The target is a 3-keto-disaccharide hydrolase domain-containing protein from Flavobacteriales.

Target sequence: MKTRLQIALIAMLIATAFSCGQKKERITPEELATWQTFDKGKTTVEDDMLIVEETEGSDGYFLISPKEYETDFTLTYKVKALSESTVLITLFSVLQEGNYGTFSVPPISATPREVWDWRSNMKQYNLTINNRSHGITPFFFKNIPPSSRGFNERLEVNIMEIGQWYDIEIGKKENRLWFKMNGKTFFDVEDTDPYQKGRLIFRISGTTGEKVIFAKAAFKDIVISYE

The starting design is a 91-residue minibinder: MVSKEEVKEMLEELSKKPKITDEDGKELAEALSELFGEELKDKYGFYYDPKKEELDVFDIETEEQAGLPLNPESIEEIRKYLKEELGVDAI

This is the structural model for those sequences.
Amino acid sequence: MKTRLQIALIAMLIATAFSCGQKKERITPEELATWQTFDKGKTTVEDDMLIVEETEGSDGYFLISPKEYETDFTLTYKVKALSESTVLITLFSVLQEGNYGTFSVPPISATPREVWDWRSNMKQYNLTINNRSHGITPFFFKNIPPSSRGFNERLEVNIMEIGQWYDIEIGKKENRLWFKMNGKTFFDVEDTDPYQKGRLIFRISGTTGEKVIFAKAAFKDIVISYE
Amino acid sequence: MVSKEEVKEMLEELSKKPKITDEDGKELAEALSELFGEELKDKYGFYYDPKKEELDVFDIETEEQAGLPLNPESIEEIRKYLKEELGVDAI
């Protein structure tokens, strides 16, 4: 009896440890630099981080994950805005209906409206962490194509300064989605019909119109944890 | 193709209903998005938010959003917003 209980206990502990050890996925700056991109920008690996910046003619720069992430997860990363204009957006559970394999992006000749139509025709959660250059506070919404939202939340104030590192946590578990920055919860919302899979997209954009200042940001320590 | 006249008729019909359904809100948001994108070639997108019962207006360039209550009693305020904030007459 003791020996069989000890064997069963050890097997259970090993299975638990093995499961926990396989429930994390790290994305190195070198790996992030290989992601599909849209539109005009560049990435540079510097030490333990990826520098992402817009280049001339850009209307925003997207880094699109090569895989879809299923069900519940917690995404953590560190980010620093390096230009005064830098809008920081994280899209997750992004899914293009009827398109498998290669993720479809607009042609280079696409107008801003066509890019918007492309963005808005995808299932997604959209989290804007910083848009202070336009006087816009952080927001978080669920996009339900063709023209619906599941939720749409906004903060009253900006929470990020240029030139500082911030610890970002974005989580999705069952009907709950949240956003934390430096350990503080800023969004904690309910979705009764959560998306079950989709891609991760990091987007940066700068100002347009009268004063064009390109976006630039640094990303590091990207980890996706599963339950 | 959605015209200003079609949106005007939609808004008139909605103002007469006892309640605006989720499908009504989705159809209005889609029609406005098509009008502004295709006919007017403008920078605004529209969404319906059923939890808040609001028409959300999205500035494609800045990503600023405005939430407009959507019910039969608010239709006139929506017309006013379209005219005064977005510059669209004859709706």

The target site includes a helix bearing R113, W116 and R119, strands carrying F139, R149, N152 and R203, and loop residues such as I136 and S147. Every structure and change in binding here comes from computer prediction, not laboratory measurement. Each mutant alters the binder and is compared with the parent sequence, the best design so far.

## Positions 60 and 62

What do I60->Q and T62->M do in a binder loop?

Prediction: The mutant scores far below the parent sequence. I60 rests against target R113 and W116, while T62 touches target H134 and makes a backbone hydrogen bond to N131. No reliable complex emerges, so neither substitution can be singled out.

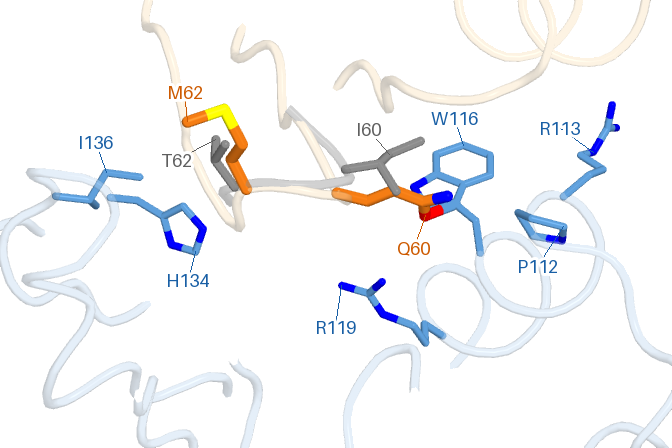
I60->Q and T62->M near target R113, W116 and H134, with old side chains gray, new ones orange and target residues blue. Throughout, dashed lines are the polar contacts of just the one model drawn; the text goes by what most predictions agree on, which may be fewer bonds.

## Positions 29 and 56

How does A29->Q fare alongside D56->E?

Prediction: Far below the parent sequence, with no dependable placement. Helical A29 only grazes target S147, whereas strand residue D56 forms a salt bridge with target R149 and a hydrogen bond to N152. Charge is conserved, so added length at either position may be responsible.

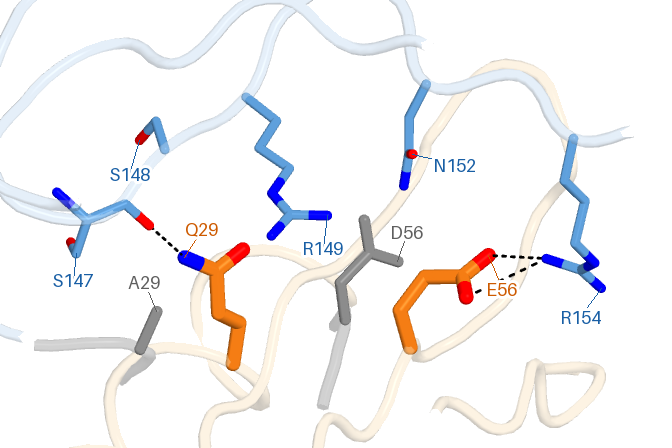
D56->E and A29->Q with target S147, R149 and N152.

## Positions 29 and 56 again

What about A29->T with D56->Q?

Prediction: This pair scores below the parent sequence. T29 hydrogen-bonds to target S147, and Q56 to target R149 and N152. Binder I60 trades packing against target R113 for a backbone bond to R119. Losing the salt bridge may outweigh these gains.

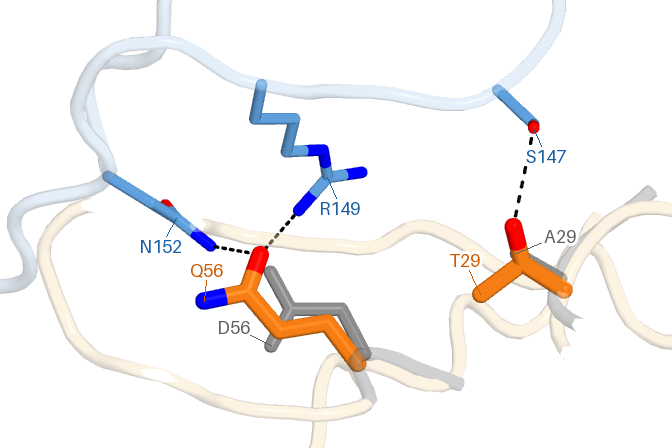
D56->Q and A29->T beside target S147, R149 and N152.

## Position 63

What follows from E63->I in the binder's third strand?

Prediction: It scores far below the parent sequence, leaving the binding arrangement uncertain. E63 forms salt bridges with target R119 and R203 and lies against F139. Isoleucine offers those arginines no opposite charge, a likely cause.

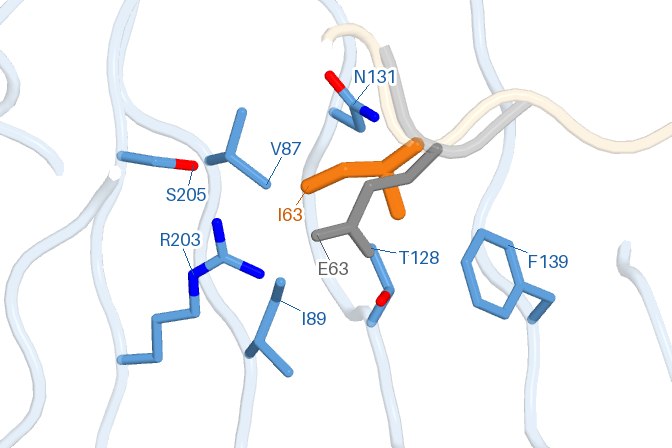
E63->I among target I89, F139 and R203.

## Positions 30 and 44

Do E30->D and Y44->F matter?

Prediction: Together they score below the parent sequence. Helical position 30 swaps packing against target P146 for a hydrogen bond to S147. F44 lacks the backbone bond Y44 makes to target R113, and binder F58 and I60 lose contact with target W116 and R113, respectively. The hold on the target helix seems to loosen.

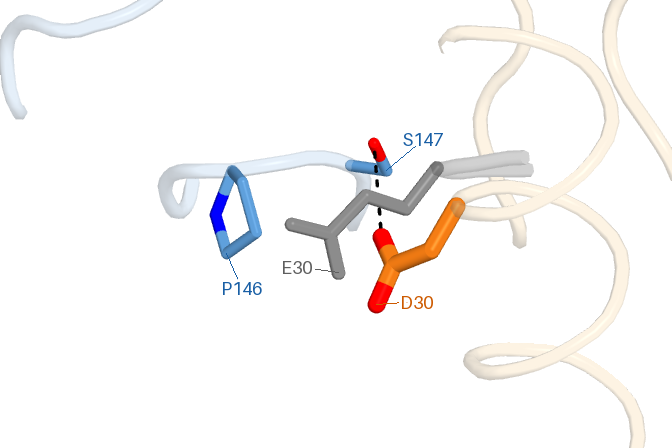
E30->D beside target P146 and S147.

## Positions 45 and 64

Where do the strand substitutions G45->E and E64->M land?

Prediction: Below the parent sequence. G45 merely skims target R113 and W116; E45 forms a salt bridge with R113 but approaches target D117, where repulsion may cancel the benefit. M64 leans on target I136, as E64 does.

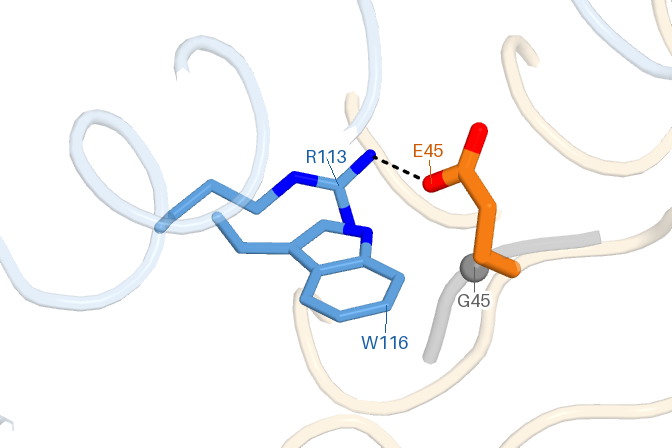
G45->E with target R113 and W116.

## Positions 30 and 65

What comes of E30->L with Q65->Y?

Prediction: The mutant scores below the parent sequence. L30 still touches target P146, but strand position 65 exchanges hydrogen bonds to target R149 and N152 for packing against R154. That loss may outweigh new contacts from binder K26, Y47 and D49.

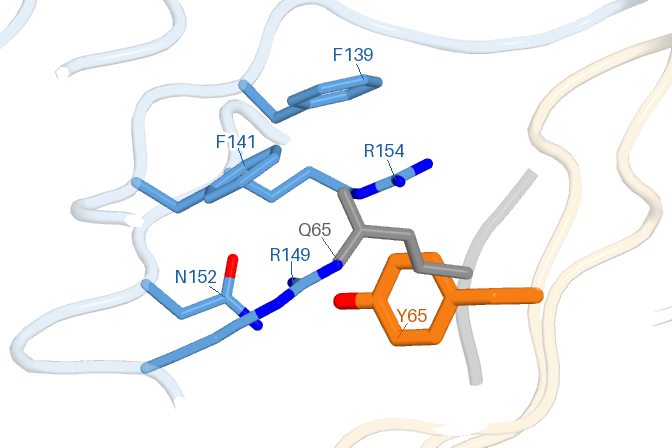
Q65->Y near target R149, N152 and R154.

## A ring at position 63

How does E63->F compare?

Prediction: It scores below the parent sequence. The ring settles against target V87, I89 and F139, yet hydrophobic contact apparently cannot replace glutamate's salt bridges to target R119 and R203.

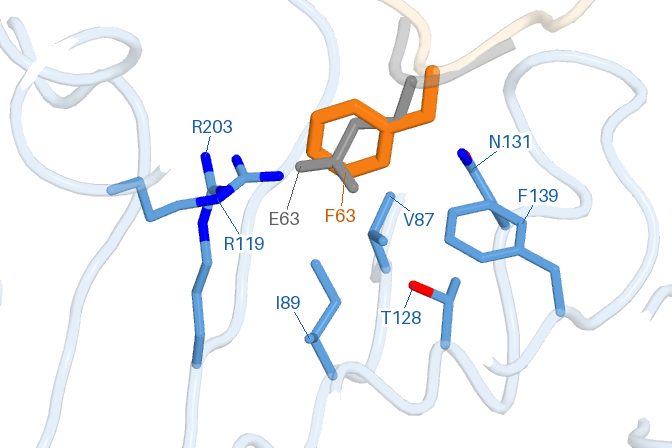
E63->F among target V87, I89, R119, F139 and R203.

## Position 65

What does Q65->L do?

Prediction: Leucine scores far below the parent sequence, and the binder cannot be placed reliably. Although similar in size to glutamine, it lacks the amide that bonds to target R149 and N152, suggesting that polarity matters here.

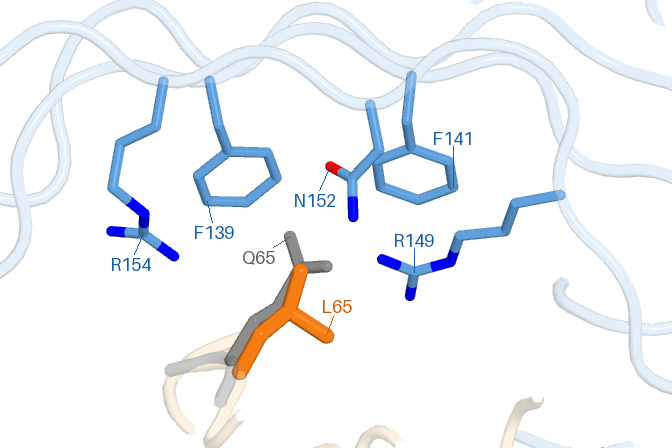
Q65->L with target F139, R149 and N152.

## Positions 43 and 45

What happens with K43->N and G45->S?

Prediction: This mutant scores above the parent sequence and replaces it, carrying both substitutions forward. Loop residue K43 has no lasting target contact, while N43 brushes target R113. S45 adds a hydrogen bond to R113, and binder Y47 gains one to target W116, though Q65 loses its bond to target R149. A small hydroxyl and less positive charge near arginine could each help; their effects are not separated.

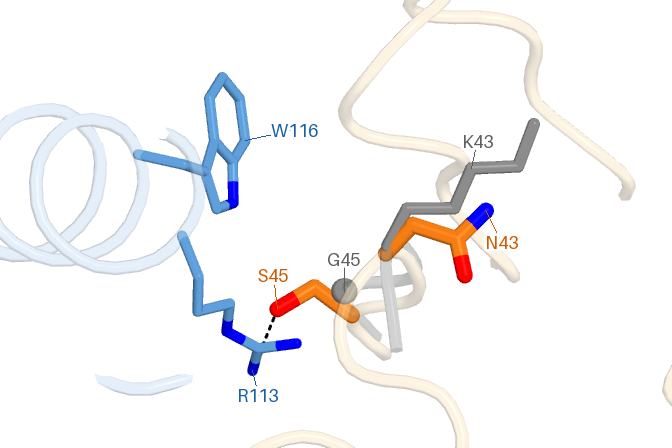
G45->S and K43->N beside target R113 and W116.

## Position 42

Does the extra methylene of D42->E make a difference?

Prediction: The mutant scores below the parent sequence. Loop residue D42 makes a backbone hydrogen bond to target R113, which E42 hardly reaches. With charge unchanged, local geometry is the likelier explanation.

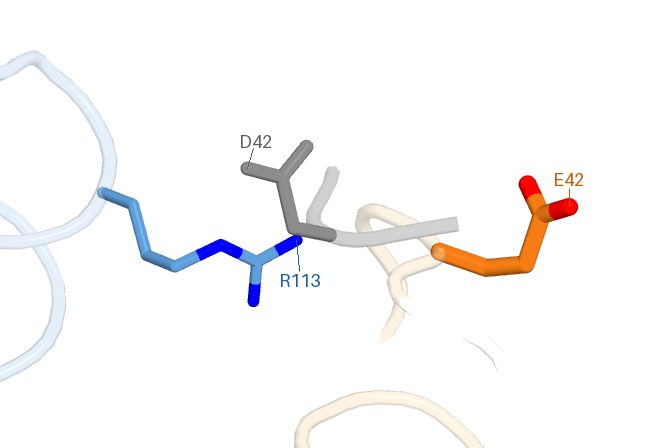
D42->E next to target R113.

## Positions 29 and 44

How do A29->Y and Y44->M fare?

Prediction: They score far below the parent sequence, without a trustworthy complex. Tyrosine might crowd target S147, which A29 just meets, or methionine might disturb Y44's backbone bond to target R113.

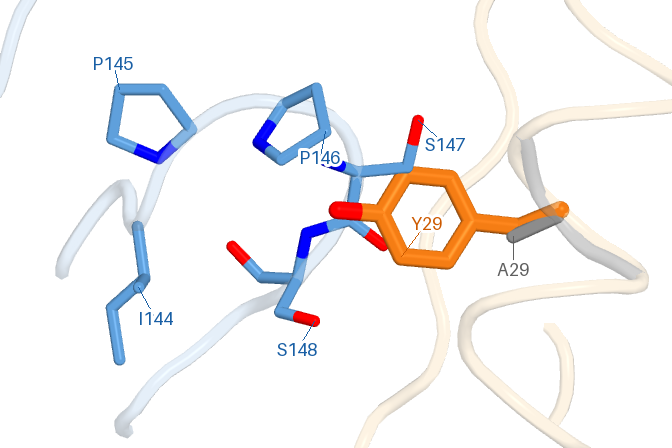
A29->Y, overlaid on the parent sequence's pose, near target P146, S147 and S148.

## Positions 37 and 63

What about G37->S with E63->L?

Prediction: The pair scores below the parent sequence. Helical position 37 stays marginal, grazing target R113 and now D117. L63 nestles against target I89 and F139, and binder F58 also reaches F139. As with the other hydrophobic replacements of E63, the missing salt bridges are the probable cost.

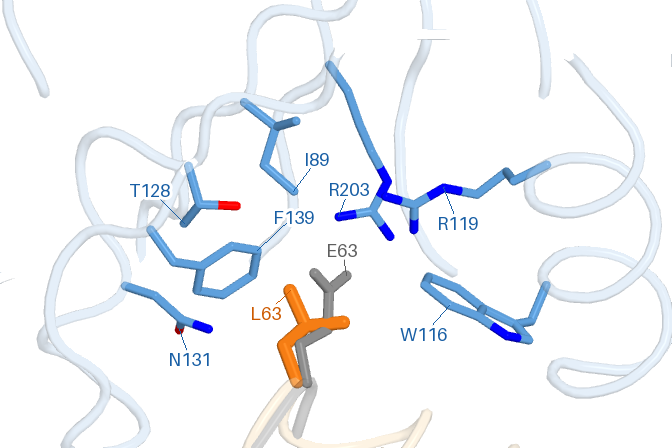
E63->L among target I89, R119, F139 and R203.

## Position 47

What does Y47->E do on this arginine-rich surface?

Prediction: It scores far below the parent sequence and yields no convincing arrangement. From the binder's first strand, Y47 lies against target W116, S147 and R149 and hydrogen-bonds to W116 and S120. A negative charge presumably cannot replace both ring and hydroxyl.

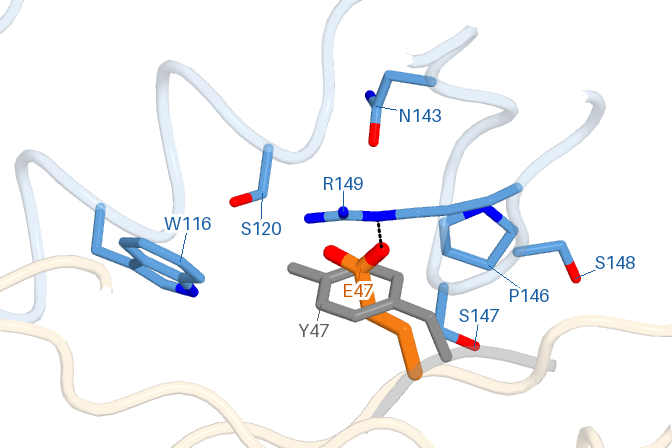
Y47->E with target W116, S120, S147 and R149.

## Position 65 again

How does Q65->L fare with N43 and S45 present?

Prediction: Again far below the parent sequence. L65 makes a backbone bond to target R154 but lacks glutamine's bond to N152. Binder S45 trades its bond to target R113 for packing against W116, and E63 leaves target F139. The amide still appears important.

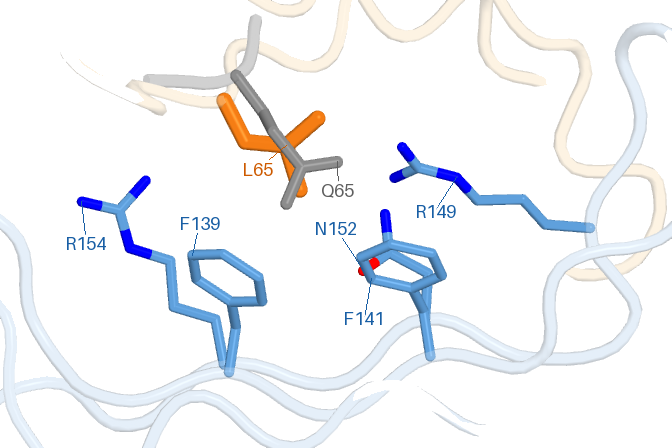
Q65->L near target F139, N152 and R154.

## Position 49

What does removing a charge through D49->N do?

Prediction: The mutant scores below the parent sequence. Strand residue D49 sits against target R149, whereas N49 only skims R149, G150 and N152. Binder Q65 regains its bond to target R149, and E63 loses contact with target F139. Reduced attraction to the arginine is a plausible cause.

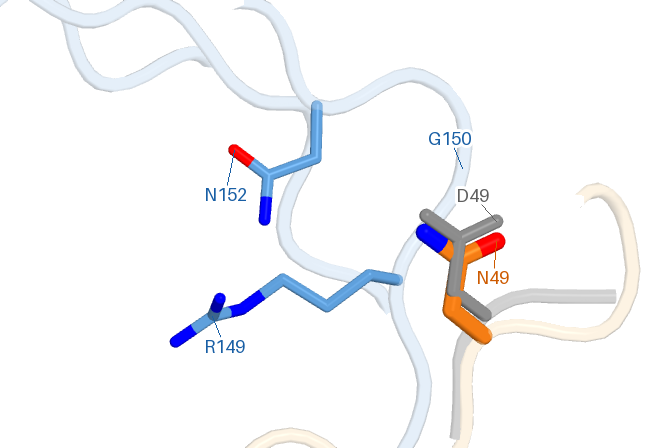
D49->N beside target R149, G150 and N152.

## Positions 33 and 48

Where do S33->Q and Y48->R land?

Prediction: Below the parent sequence. Backbone bonds persist from position 33 to target R113 and from position 48 to target S147 and R149, and Q33 adds a bond to S147. Binder S45 shifts from bonding target R113 to touching W116. These contacts do not clearly explain the decline.

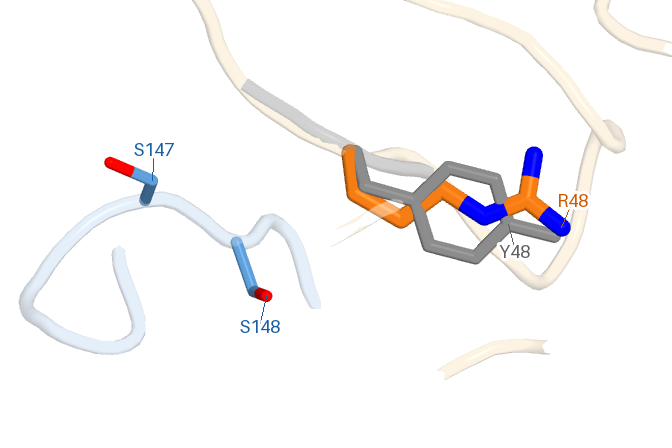
Y48->R with target S147 and S148.

## Position 64

What happens when E64->G removes a side chain?

Prediction: The mutant scores above the parent sequence and is kept. E64 rests on target I136, while G64 scarcely meets N131 and I136. Binder E30, S45 and E63 also lose interactions with target P146, R113 and F139, respectively. The contacts do not explain the gain; backbone freedom is one possibility.

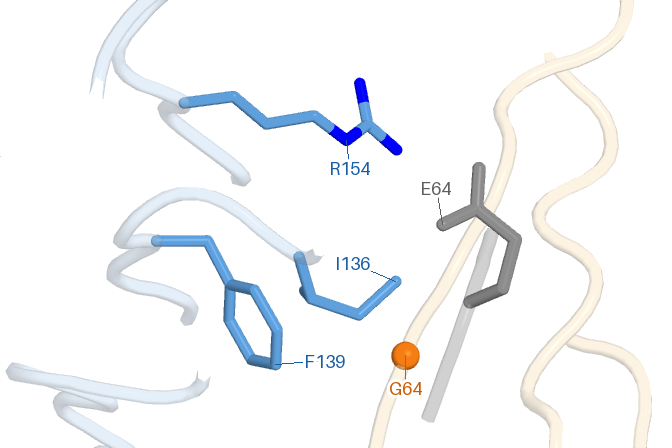
E64->G near target I136, F139 and R154.

## What the target wants

The best design carries K43->N, G45->S and E64->G and scores far above the start, with a confidently predicted interface.

Final sequence: MVSKEEVKEMLEELSKKPKITDEDGKELAEALSELFGEELKDNYSFYYDPKKEELDVFDIETEGQAGLPLNPESIEEIRKYLKEELGVDAI

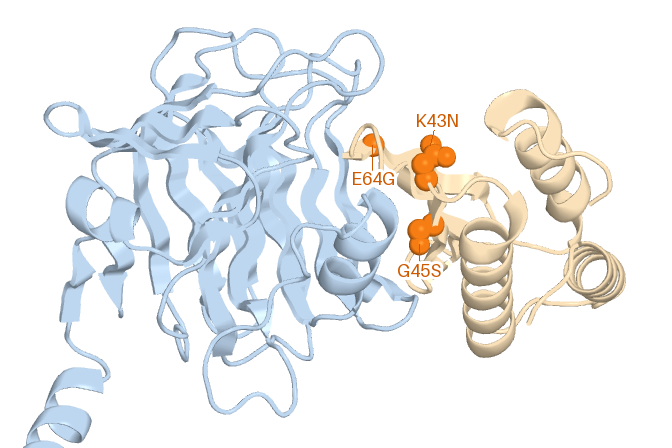
The final complex, with the target pale blue, the binder pale orange and side chains that differ from the start as orange spheres.

The predictions favor a binder with glutamate at 63 facing target R119 and R203, tyrosine at 47 packing and hydrogen-bonding around target W116, and glutamine at 65 bonding to target N152. They also favor aspartate at 42 and 49, beside target R113 and R149. Paired substitutions suggest, less firmly, keeping binder Y44, D56, I60 and T62. Binder Y48 supplies backbone pairing with target S147 and R149.

Asparagine at 43 with serine at 45 is favored as a pair, and glycine at 64 in their company. The predictions argue against hydrophobic replacements at 63 or 65, and against adding acids merely because the target has many arginines. Extra contacts alone do not ensure better predicted binding.